The target is biphenyl 2,3-dioxygenase from Chloroflexota, possibly a single domain of it, and the binder is a nanobody of 125 residues.

Target sequence: MSEFVKVATLDQIPAGGAKLVEIDDVRVALFNVEGQIYAIEDVCTHDGGPLVEGEIVNGHEVICPRHGARFDIRTGAALSLPAFEPTNTYAVRIEGQDVLLESPY

Starting nanobody: QVQLQESGGGLVQPGGSLRLSCAASGLKGPFHAMGWFRQAPGKEREFVAMIARIGDIADYADSVKGRFTISRDNGKNTVYLQMDSLKPEDTAVYYCAATLRPDDYLREPEEYRSWGQGTQVTVSS

In silico complex, binder last:
């Protein structure tokens, strides 16, 4: 049974914004896509680049800042080379103003 | 949640070979490192080999260097251990381990968050 842990509040992640959090030694990028919070692992599957720092394009895609691989923020899918493996994604639960994140393991 | 499943263990004569496989499920993307540990009767669990995903950096215990080769499937959470020139002292339960911890050269069991249930390797005449 997955454990959920508070990692942020909604006001820390405005629409179109992103926030890095850590849980159990895992770096997780939280993104606000039109009012919904998504969580993907903050590691480009090509070279380890920090996805939280990437440019958001088309409303829901993030560009890895190192070599430009694109990932779908909502699903973790790799959308362009040089990445071809998806990122890990994690469930998000909102309780009041609290953003809770599924434990990675 | 995250689960690791080993396969490929068995009985083999000294000098023989076995290939162990470990598949992970419960994640869409890869672990940062996967590895193998082993435990013989009456001994503590010991490091055998690990591979870090970025750079495909492999590390081996001295006792298996030159005989064992670790590898992974690109794009999958699967790791393999090719064991050649097997000796009776290689007899043990072999455990697969994995971590999302983004470090290289992870030799300590407490550095791995996910573990398989183990597969028996027996090297006997």
């Amino acid at each position: 049974m997955s454990e959920f842990v508070k990692v942020a509040t909604l006001d820390q992640i405005p629409a179109g914004g992103a926030k890095l959090v850590e849980i159990d030694d895992v770096r997780v990028a939280l993104f606000n896509v039109e009012g919904q919070i998504y969580a993907i692992e903050d590691v480009c599957t090509h070279d380890g680049g920090p996805l939280v720092e990437g440019e958001i394009v088309n409303g829901h895609e993030v560009i890895c800042p190192r070599h430009g691989a694109r990932f779908d923020i909502r699903t973790g899918a790799a959308l362009s080379l040089p990445a071809f493996e998806p990122t890990n994604t994690y469930a998000v639960r909102i309780e009041g103003q609290d953003v809770l994140l599924e434990s990675p393991y | 949640q995250v689960q690791l499943q080993e396969s490929g263990g068995g009985l083999v004569q000294p000098g023989g070979s076995l290939r162990l496989s470990c598949a992970a499920s419960g994640l869409k993307g890869p672990f940062h490192a996967m590895g193998w540990f082993r435990q013989a009767p009456g001994k503590e669990r010991e490091f055998v080999a690990m591979i870090a995903r970025i750079g495909d950096i492999a590390d081996y215990a001295d006792s298996v260097k030159g005989r064992f080769t670790i590898s992974r499937d690109n794009g999958k959470n699967t790791v393999y251990l090719q064991m050649d020139s097997l000796k009776p002292e290689d007899t043990a339960v072999y455990y697969c381990a994995a971590t999302l911890r983004p470090d290289d050269y992870l030799r300590e069991p407490e550095e791995y968050r996910s573990w398989g249930q183990g597969t028996q390797v027996t090297v006997s005449s």

Both chains are numbered sequentially, without an antibody numbering scheme. The site lies mostly on target loops: Asp24 and Asp25, Val43 to Gly48, Glu85 and Pro86, Asn88 to Tyr90, and Ser103 to the terminal Tyr105. Strands contribute Val26, Glu41 and Glu102. All structures and changes in binding described here are computational predictions rather than experimental observations.

## Variant 1

The first variant has valine in place of Gly29 in CDR1 and arginine in place of Leu100 in CDR3. The glycine backbone hydrogen-bonds to target Asn88, while the leucine rests against target Val26 and Tyr105 and bonds to the latter through its backbone. With both edits included, the binder is predicted to fall far short of the starting design. No reliable pose emerges; crowding at position 29 or a charge on a hydrophobic patch could be responsible.

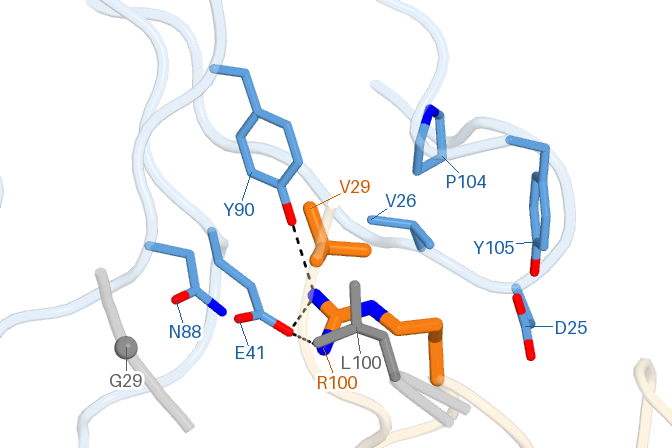
Arginine in place of Leu100 and valine in place of Gly29 near target Val26, Asn88 and Tyr105, with old side chains gray, new ones orange and target residues blue. These views use one predicted model apiece and draw its polar contacts as dashes; only those that persist from model to model count as bonds in the text.

## Variant 2

Next come threonine in place of Gly29, phenylalanine in place of Leu100 and threonine in place of Ser114. The glycine meets target Asn88, the leucine covers target Val26 and Tyr105, and the serine grazes that tyrosine. So edited, the binder is expected to bind less strongly than the starting design. Its placement is uncertain, so contacts cannot explain the loss.

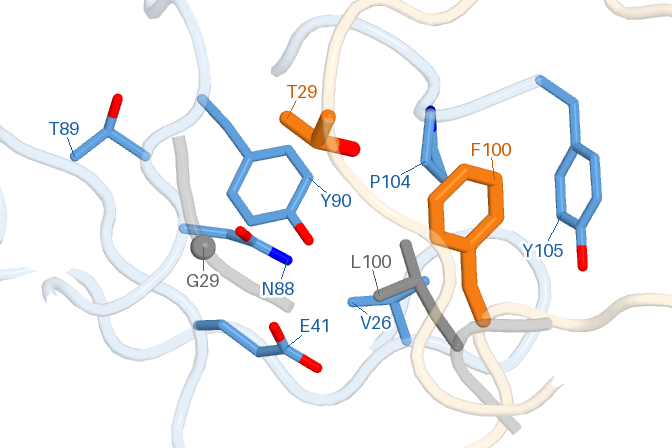
Phenylalanine in place of Leu100 and threonine in place of Gly29, with target Val26, Asn88 and Tyr105.

## Variant 3

This variant carries phenylalanine in place of Arg53, glutamate in place of Leu100 and valine in place of Pro102. On the target, the arginine bonds to the Thr45 backbone, the leucine contacts Val26 and Tyr105, and the proline brushes Asp25. Assessed computationally, the binder greatly underperforms the starting design. It finds no dependable pose, perhaps because glutamate suits neither the hydrophobic patch nor the acidic residues nearby.

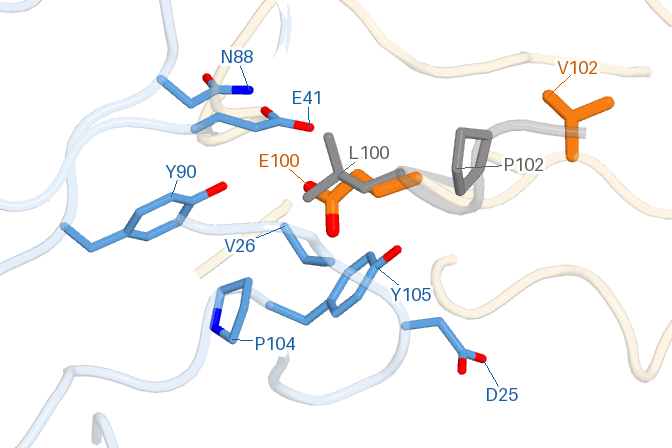
Glutamate in place of Leu100 and valine in place of Pro102, overlaid on the earlier pose beside target Asp25, Val26 and Tyr105.

## Variant 4

The single edit is phenylalanine in place of Pro30, a CDR1 residue that lies against target Thr45 and makes a backbone hydrogen bond to target Asn88. The edit seems to enhance predicted affinity, and this variant becomes the current lead. The backbone bond survives, but the Thr45 contact goes, as does a salt bridge from binder Arg113 to target Asp25. These contacts do not explain the gain; removing proline's constraint may let the loop settle more favorably.

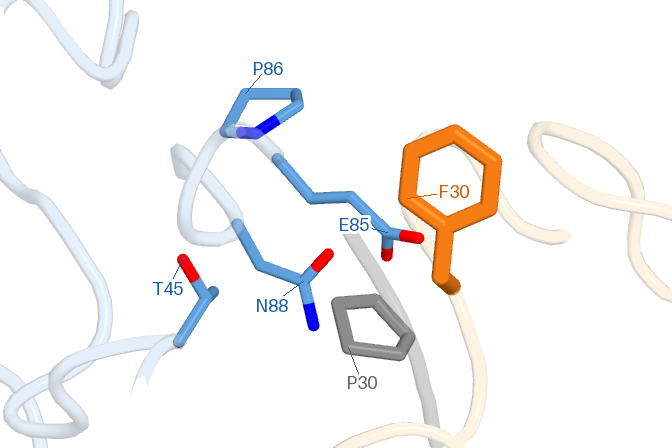
Phenylalanine in place of Pro30, with target Thr45 and Asn88.

## Variant 5

Proline returns in place of Phe30, together with valine in place of Ala33 and glycine in place of Asp56. Of the old residues, only the phenylalanine has a steady contact, its backbone bond to target Asn88. With these edits, the binder is expected to bind less tightly than the current lead. That bond persists, binder Arg53 trades a salt bridge with target Glu85 for one with Glu41, and binder Thr99 gains a hydrogen bond to target Tyr105. Restoring proline is the likeliest cause, given variant 4.

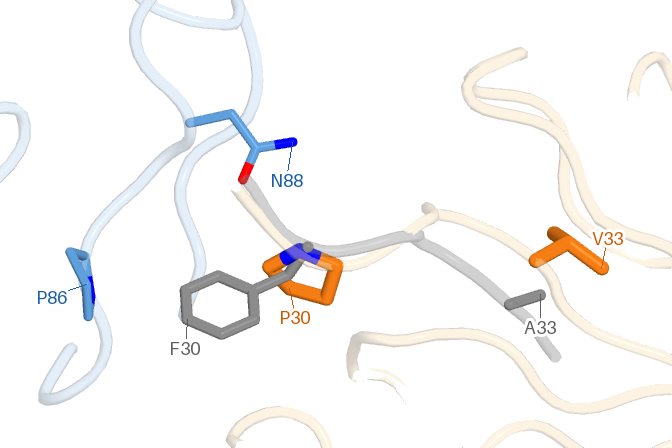
Proline in place of Phe30 and valine in place of Ala33, with target Pro86 and Asn88.

## Variant 6

Here arginine stands in place of Lys28, tyrosine in place of Arg53 and lysine in place of Ile54. The old lysine skims target Thr89, the old arginine pairs with target Glu85 and the Pro86 backbone, and the isoleucine lies on target Thr45 and Asp47. In the model, the edits render the binder less sticky toward the target. Binder Tyr53 hydrogen-bonds to target Glu85, but Lys54 hardly reaches target Thr45. Lost packing there may outweigh gains elsewhere, including the restored bridge from binder Arg113 to target Asp25.

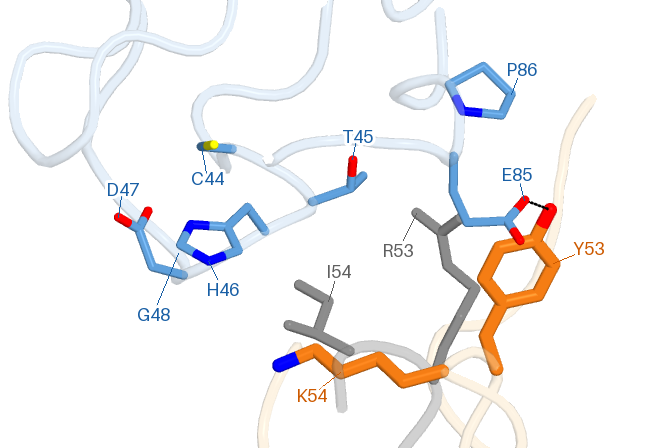
Lysine in place of Ile54 and tyrosine in place of Arg53, with target Thr45, Asp47 and Glu85.

## Variant 7

Phenylalanine in place of Arg53 now appears alone, replacing the CDR2 partner of target Glu85 and Pro86. With this edit included, the binder is predicted to track the current lead closely, and the arginine stays. The ring makes no lasting contact, which suggests that the salt bridge adds little net affinity, as is common for charge pairs exposed to water.

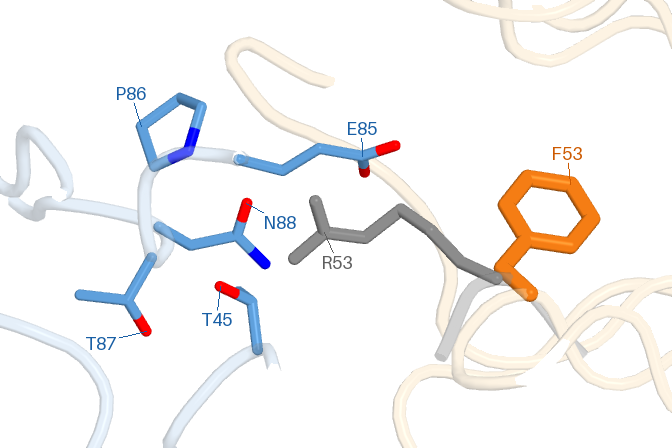
Phenylalanine in place of Arg53, with target Glu85 and Pro86.

## Variant 8

The edits are alanine in place of Gly29, which now only brushes target Asn88, and isoleucine in place of Leu100, which sits against target Val26, Pro104 and Tyr105. If edited this way, the binder is predicted to bind less strongly. Alanine presses on target Asn88 and isoleucine keeps all the leucine's partners, so the contacts offer no clear cause. Isoleucine's branch near the backbone may fit less comfortably.

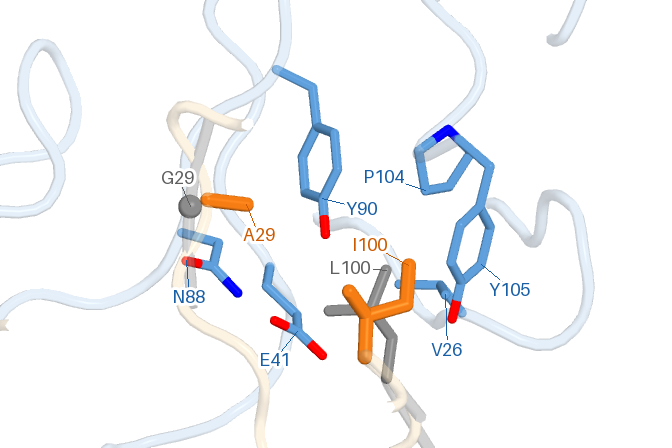
Isoleucine in place of Leu100 and alanine in place of Gly29, with target Val26, Asn88 and Tyr105.

## Variant 9

This variant has only leucine in place of Phe31, whose ring lies against target Tyr105. On assessment, its computed binding falls far below that of the current lead. No credible pose remains. Since leucine is also hydrophobic, the size or flatness of the ring probably matters, either for meeting the tyrosine or for shaping CDR1.

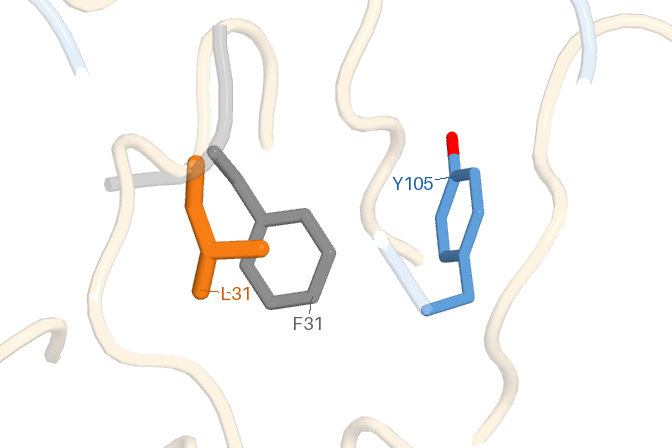
Leucine in place of Phe31, overlaid on the earlier pose beside target Tyr105.

## Variant 10

Arginine in place of Gly29 is paired with methionine in place of Ser114. The old residues lightly touch target Asn88 and Tyr105, respectively. The pair appears to enhance modelled affinity, and both edits pass into the current lead.

Binder Arg29 lies along target Asn88 and Tyr90, hydrogen-bonds to the backbones of target Thr89 and Pro104, and forms a salt bridge with target Glu102. Binder Met114 packs against target Tyr105, which also gains a hydrogen bond from binder Thr99. Arginine plausibly suits this spot because its long stem can pack while its charged tip reaches several oxygen atoms, although neither edit is tested alone.

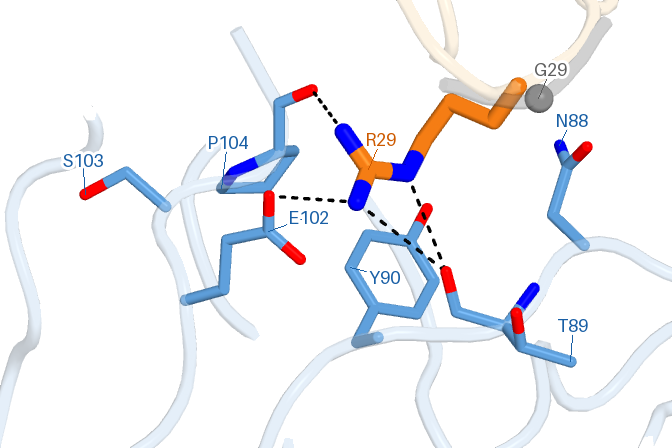
Arginine in place of Gly29, with target Asn88, Thr89, Tyr90, Glu102 and Pro104.

## Variant 11

The binder now takes valine in place of Arg29, lysine in place of Phe30 and serine in place of Thr99. The old residues supply, in order, the network around target Glu102, the backbone bond to target Asn88 and a hydrogen bond to target Tyr105. With these edits, it is expected to bind far less tightly. It cannot be placed with confidence. Valine's inability to reproduce the arginine network is a likely contributor.

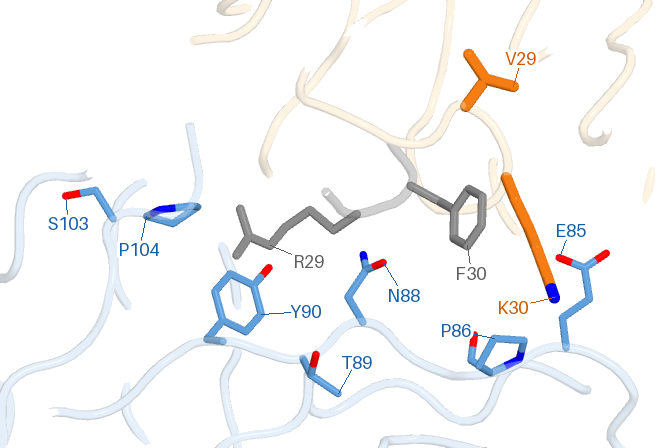
Valine in place of Arg29 and lysine in place of Phe30, overlaid on the earlier pose beside target Asn88 and Tyr90.

## Variant 12

Arginine in place of Gly55 and glycine in place of Asp56 alter two CDR2 residues with no stable target contact. In the model, they leave the binder about as sticky as before, and the current lead is unchanged. Binder Arg55 leans on target Asp47 and bonds to its backbone, while binder Pro102 meets target Val43. These contacts may only repay the cost of immobilizing a flexible side chain.

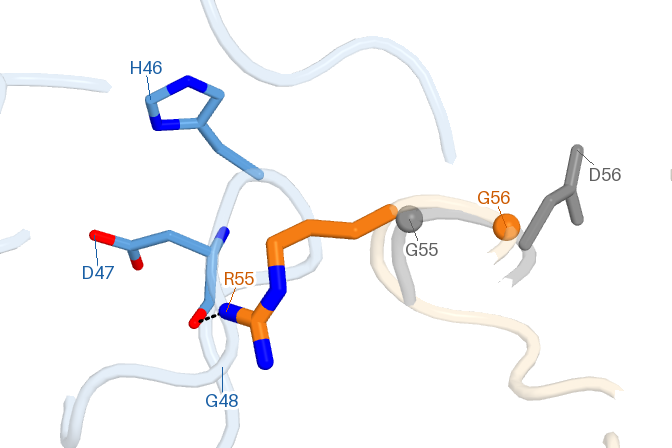
Arginine in place of Gly55 and glycine in place of Asp56, with target His46, Asp47 and Gly48.

## Variant 13

This variant combines leucine in place of Phe30, asparagine in place of Thr99 and lysine in place of Arg113. The first two old residues bond to target Asn88 and Tyr105, respectively; the arginine bridges to target Asp24 and rests on Tyr105. With all three included, the binder is predicted to underperform the current lead. Both hydrogen bonds remain, but lysine keeps only the tyrosine contact, and binder Leu100 leaves target Val26. The lost salt bridge and packing may both contribute.

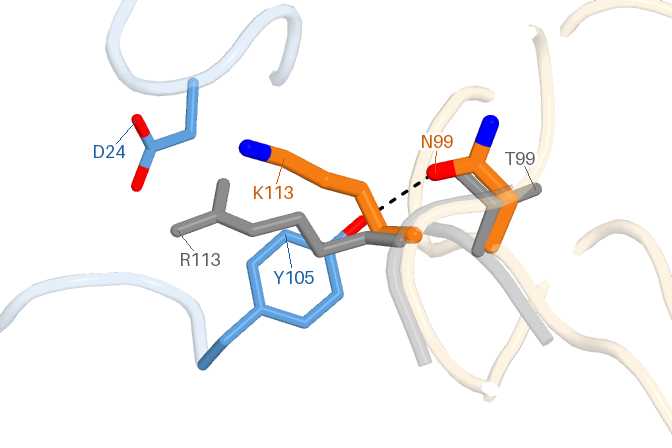
Lysine in place of Arg113 and asparagine in place of Thr99, with target Asp24 and Tyr105.

## Variant 14

Asparagine in place of Phe30 accompanies tyrosine in place of Arg53. The phenylalanine bonds to target Asn88, and the arginine to target Glu85 and Pro86. Edited thus, the binder is expected to hold the target less strongly. Asparagine keeps the backbone bond, tyrosine finds no steady partner, and binder Ile54 loses target Thr45, though some packing appears elsewhere. Because variant 7 tolerates an aromatic at position 53, suspicion falls more on position 30.

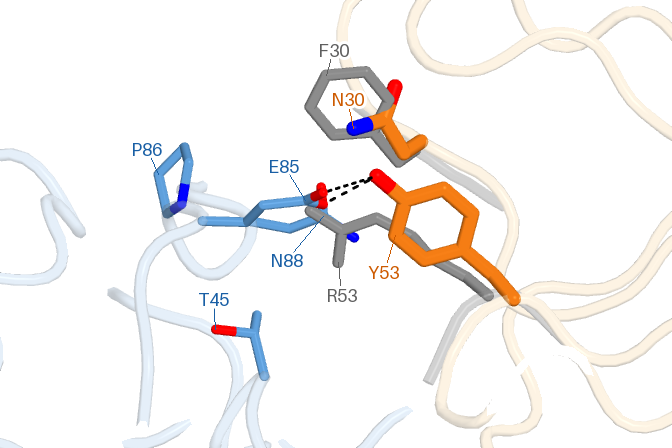
Tyrosine in place of Arg53 and asparagine in place of Phe30, with target Thr45, Glu85 and Asn88.

## Variant 15

Three aromatics enter: phenylalanine in place of Leu27, tryptophan in place of Arg29 and phenylalanine in place of Ile54. On the target, the leucine grazes Pro104 and Tyr105, the arginine holds its network around Glu102, and the isoleucine covers Thr45 and Asp47. Assessed together, the edits give weaker predicted binding than the current lead. All three rings find packing, but tryptophan lacks the salt bridge and the bond to the target Pro104 backbone. Added bulk apparently does not replace those polar contacts.

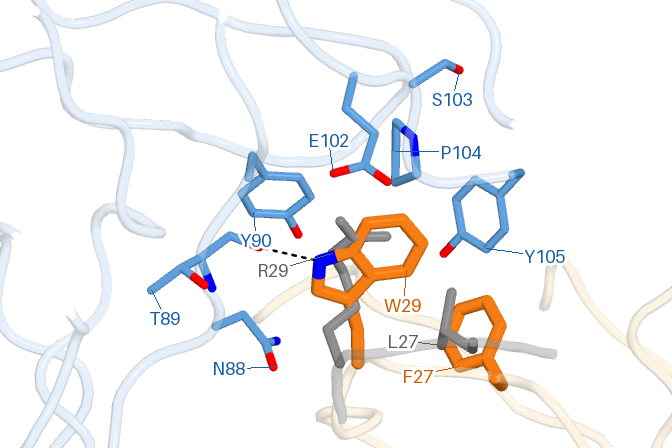
Tryptophan in place of Arg29 and phenylalanine in place of Leu27, with target Tyr90, Glu102, Pro104 and Tyr105.

## Variant 16

Valine in place of Arg29 and arginine in place of Leu100 change the partners of target Glu102 and of the target patch formed by Val26, Pro104 and Tyr105. The combination seems to diminish predicted affinity sharply. As with the same residues in variant 1, no trustworthy pose results, suggesting that the location of a positive charge matters even on an acidic target.

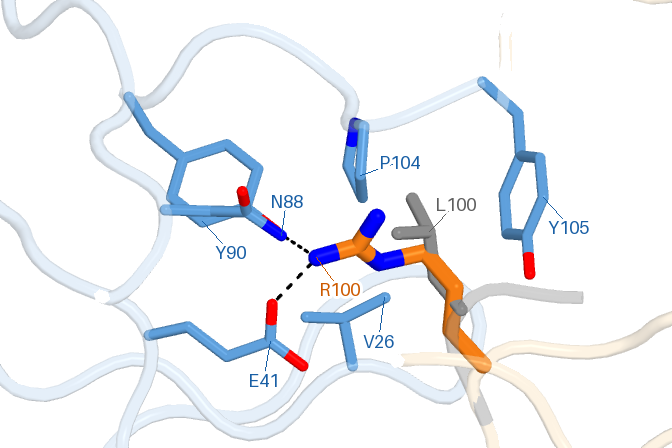
Arginine in place of Leu100, with target Val26, Pro104 and Tyr105.

## Variant 17

Glutamine in place of His32 joins arginine in place of Gly55 and glycine in place of Asp56. None of the old residues contacts the target steadily in the current lead. With these edits, the binder is expected to bind more tightly, and all three are kept. Binder Gln32 hydrogen-bonds to target Glu41, Arg55 only skims target His46 and Asp47, and binder Pro102 settles against target Val43. Since the two CDR2 edits are neutral in variant 12, glutamine probably makes the difference, recovering a bond that histidine makes in the starting design.

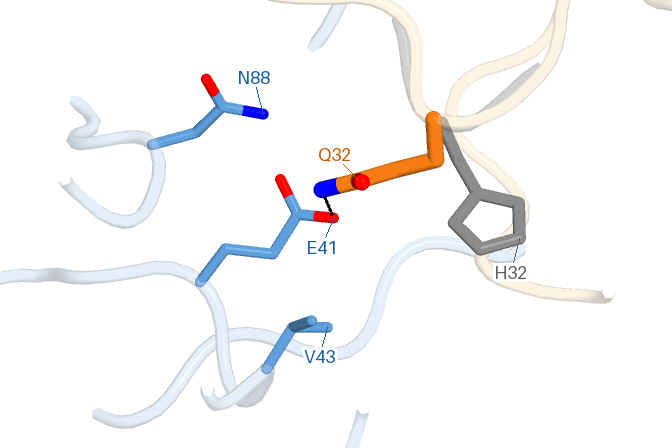
Glutamine in place of His32, with target Glu41, Val43 and Asn88.

## The final design and the target's preferences

Variant 17 is the best design overall, with a confidently modelled interface and far better predicted binding than the start. It carries the new residues Arg29, Phe30, Gln32, Arg55, Gly56 and Met114.

Final sequence: QVQLQESGGGLVQPGGSLRLSCAASGLKRFFQAMGWFRQAPGKEREFVAMIARIRGIADYADSVKGRFTISRDNGKNTVYLQMDSLKPEDTAVYYCAATLRPDDYLREPEEYRMWGQGTQVTVSS

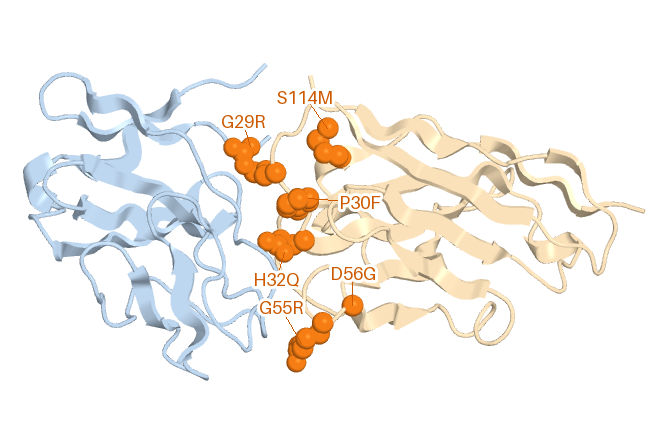
The whole final complex, with the target pale blue, the binder pale orange and side chains that differ from the start as orange spheres.

The predictions favor a binder that surrounds target Tyr105 with packing partners: an aromatic ring at position 31, leucine at 100, methionine at 114 and arginine at 113, which also pairs with target Asp24. In CDR1 they favor a long, positive hydrogen-bond donor at 29, reaching target Glu102 and the nearby backbone, and glutamine at 32 for target Glu41. Phenylalanine is preferred at 30, although its only steady contact is through the backbone. In CDR2, isoleucine at 54 covers target Val43, Thr45 and Asp47, while positions 53, 55 and 56 appear more tolerant.

The clearest things to avoid are leucine at binder position 31 and proline at 30, each isolated by a single edit. The predictions also disfavor either charge at 100, valine or threonine at 29, and lysine at 54 or 113, though that evidence comes only from combined edits.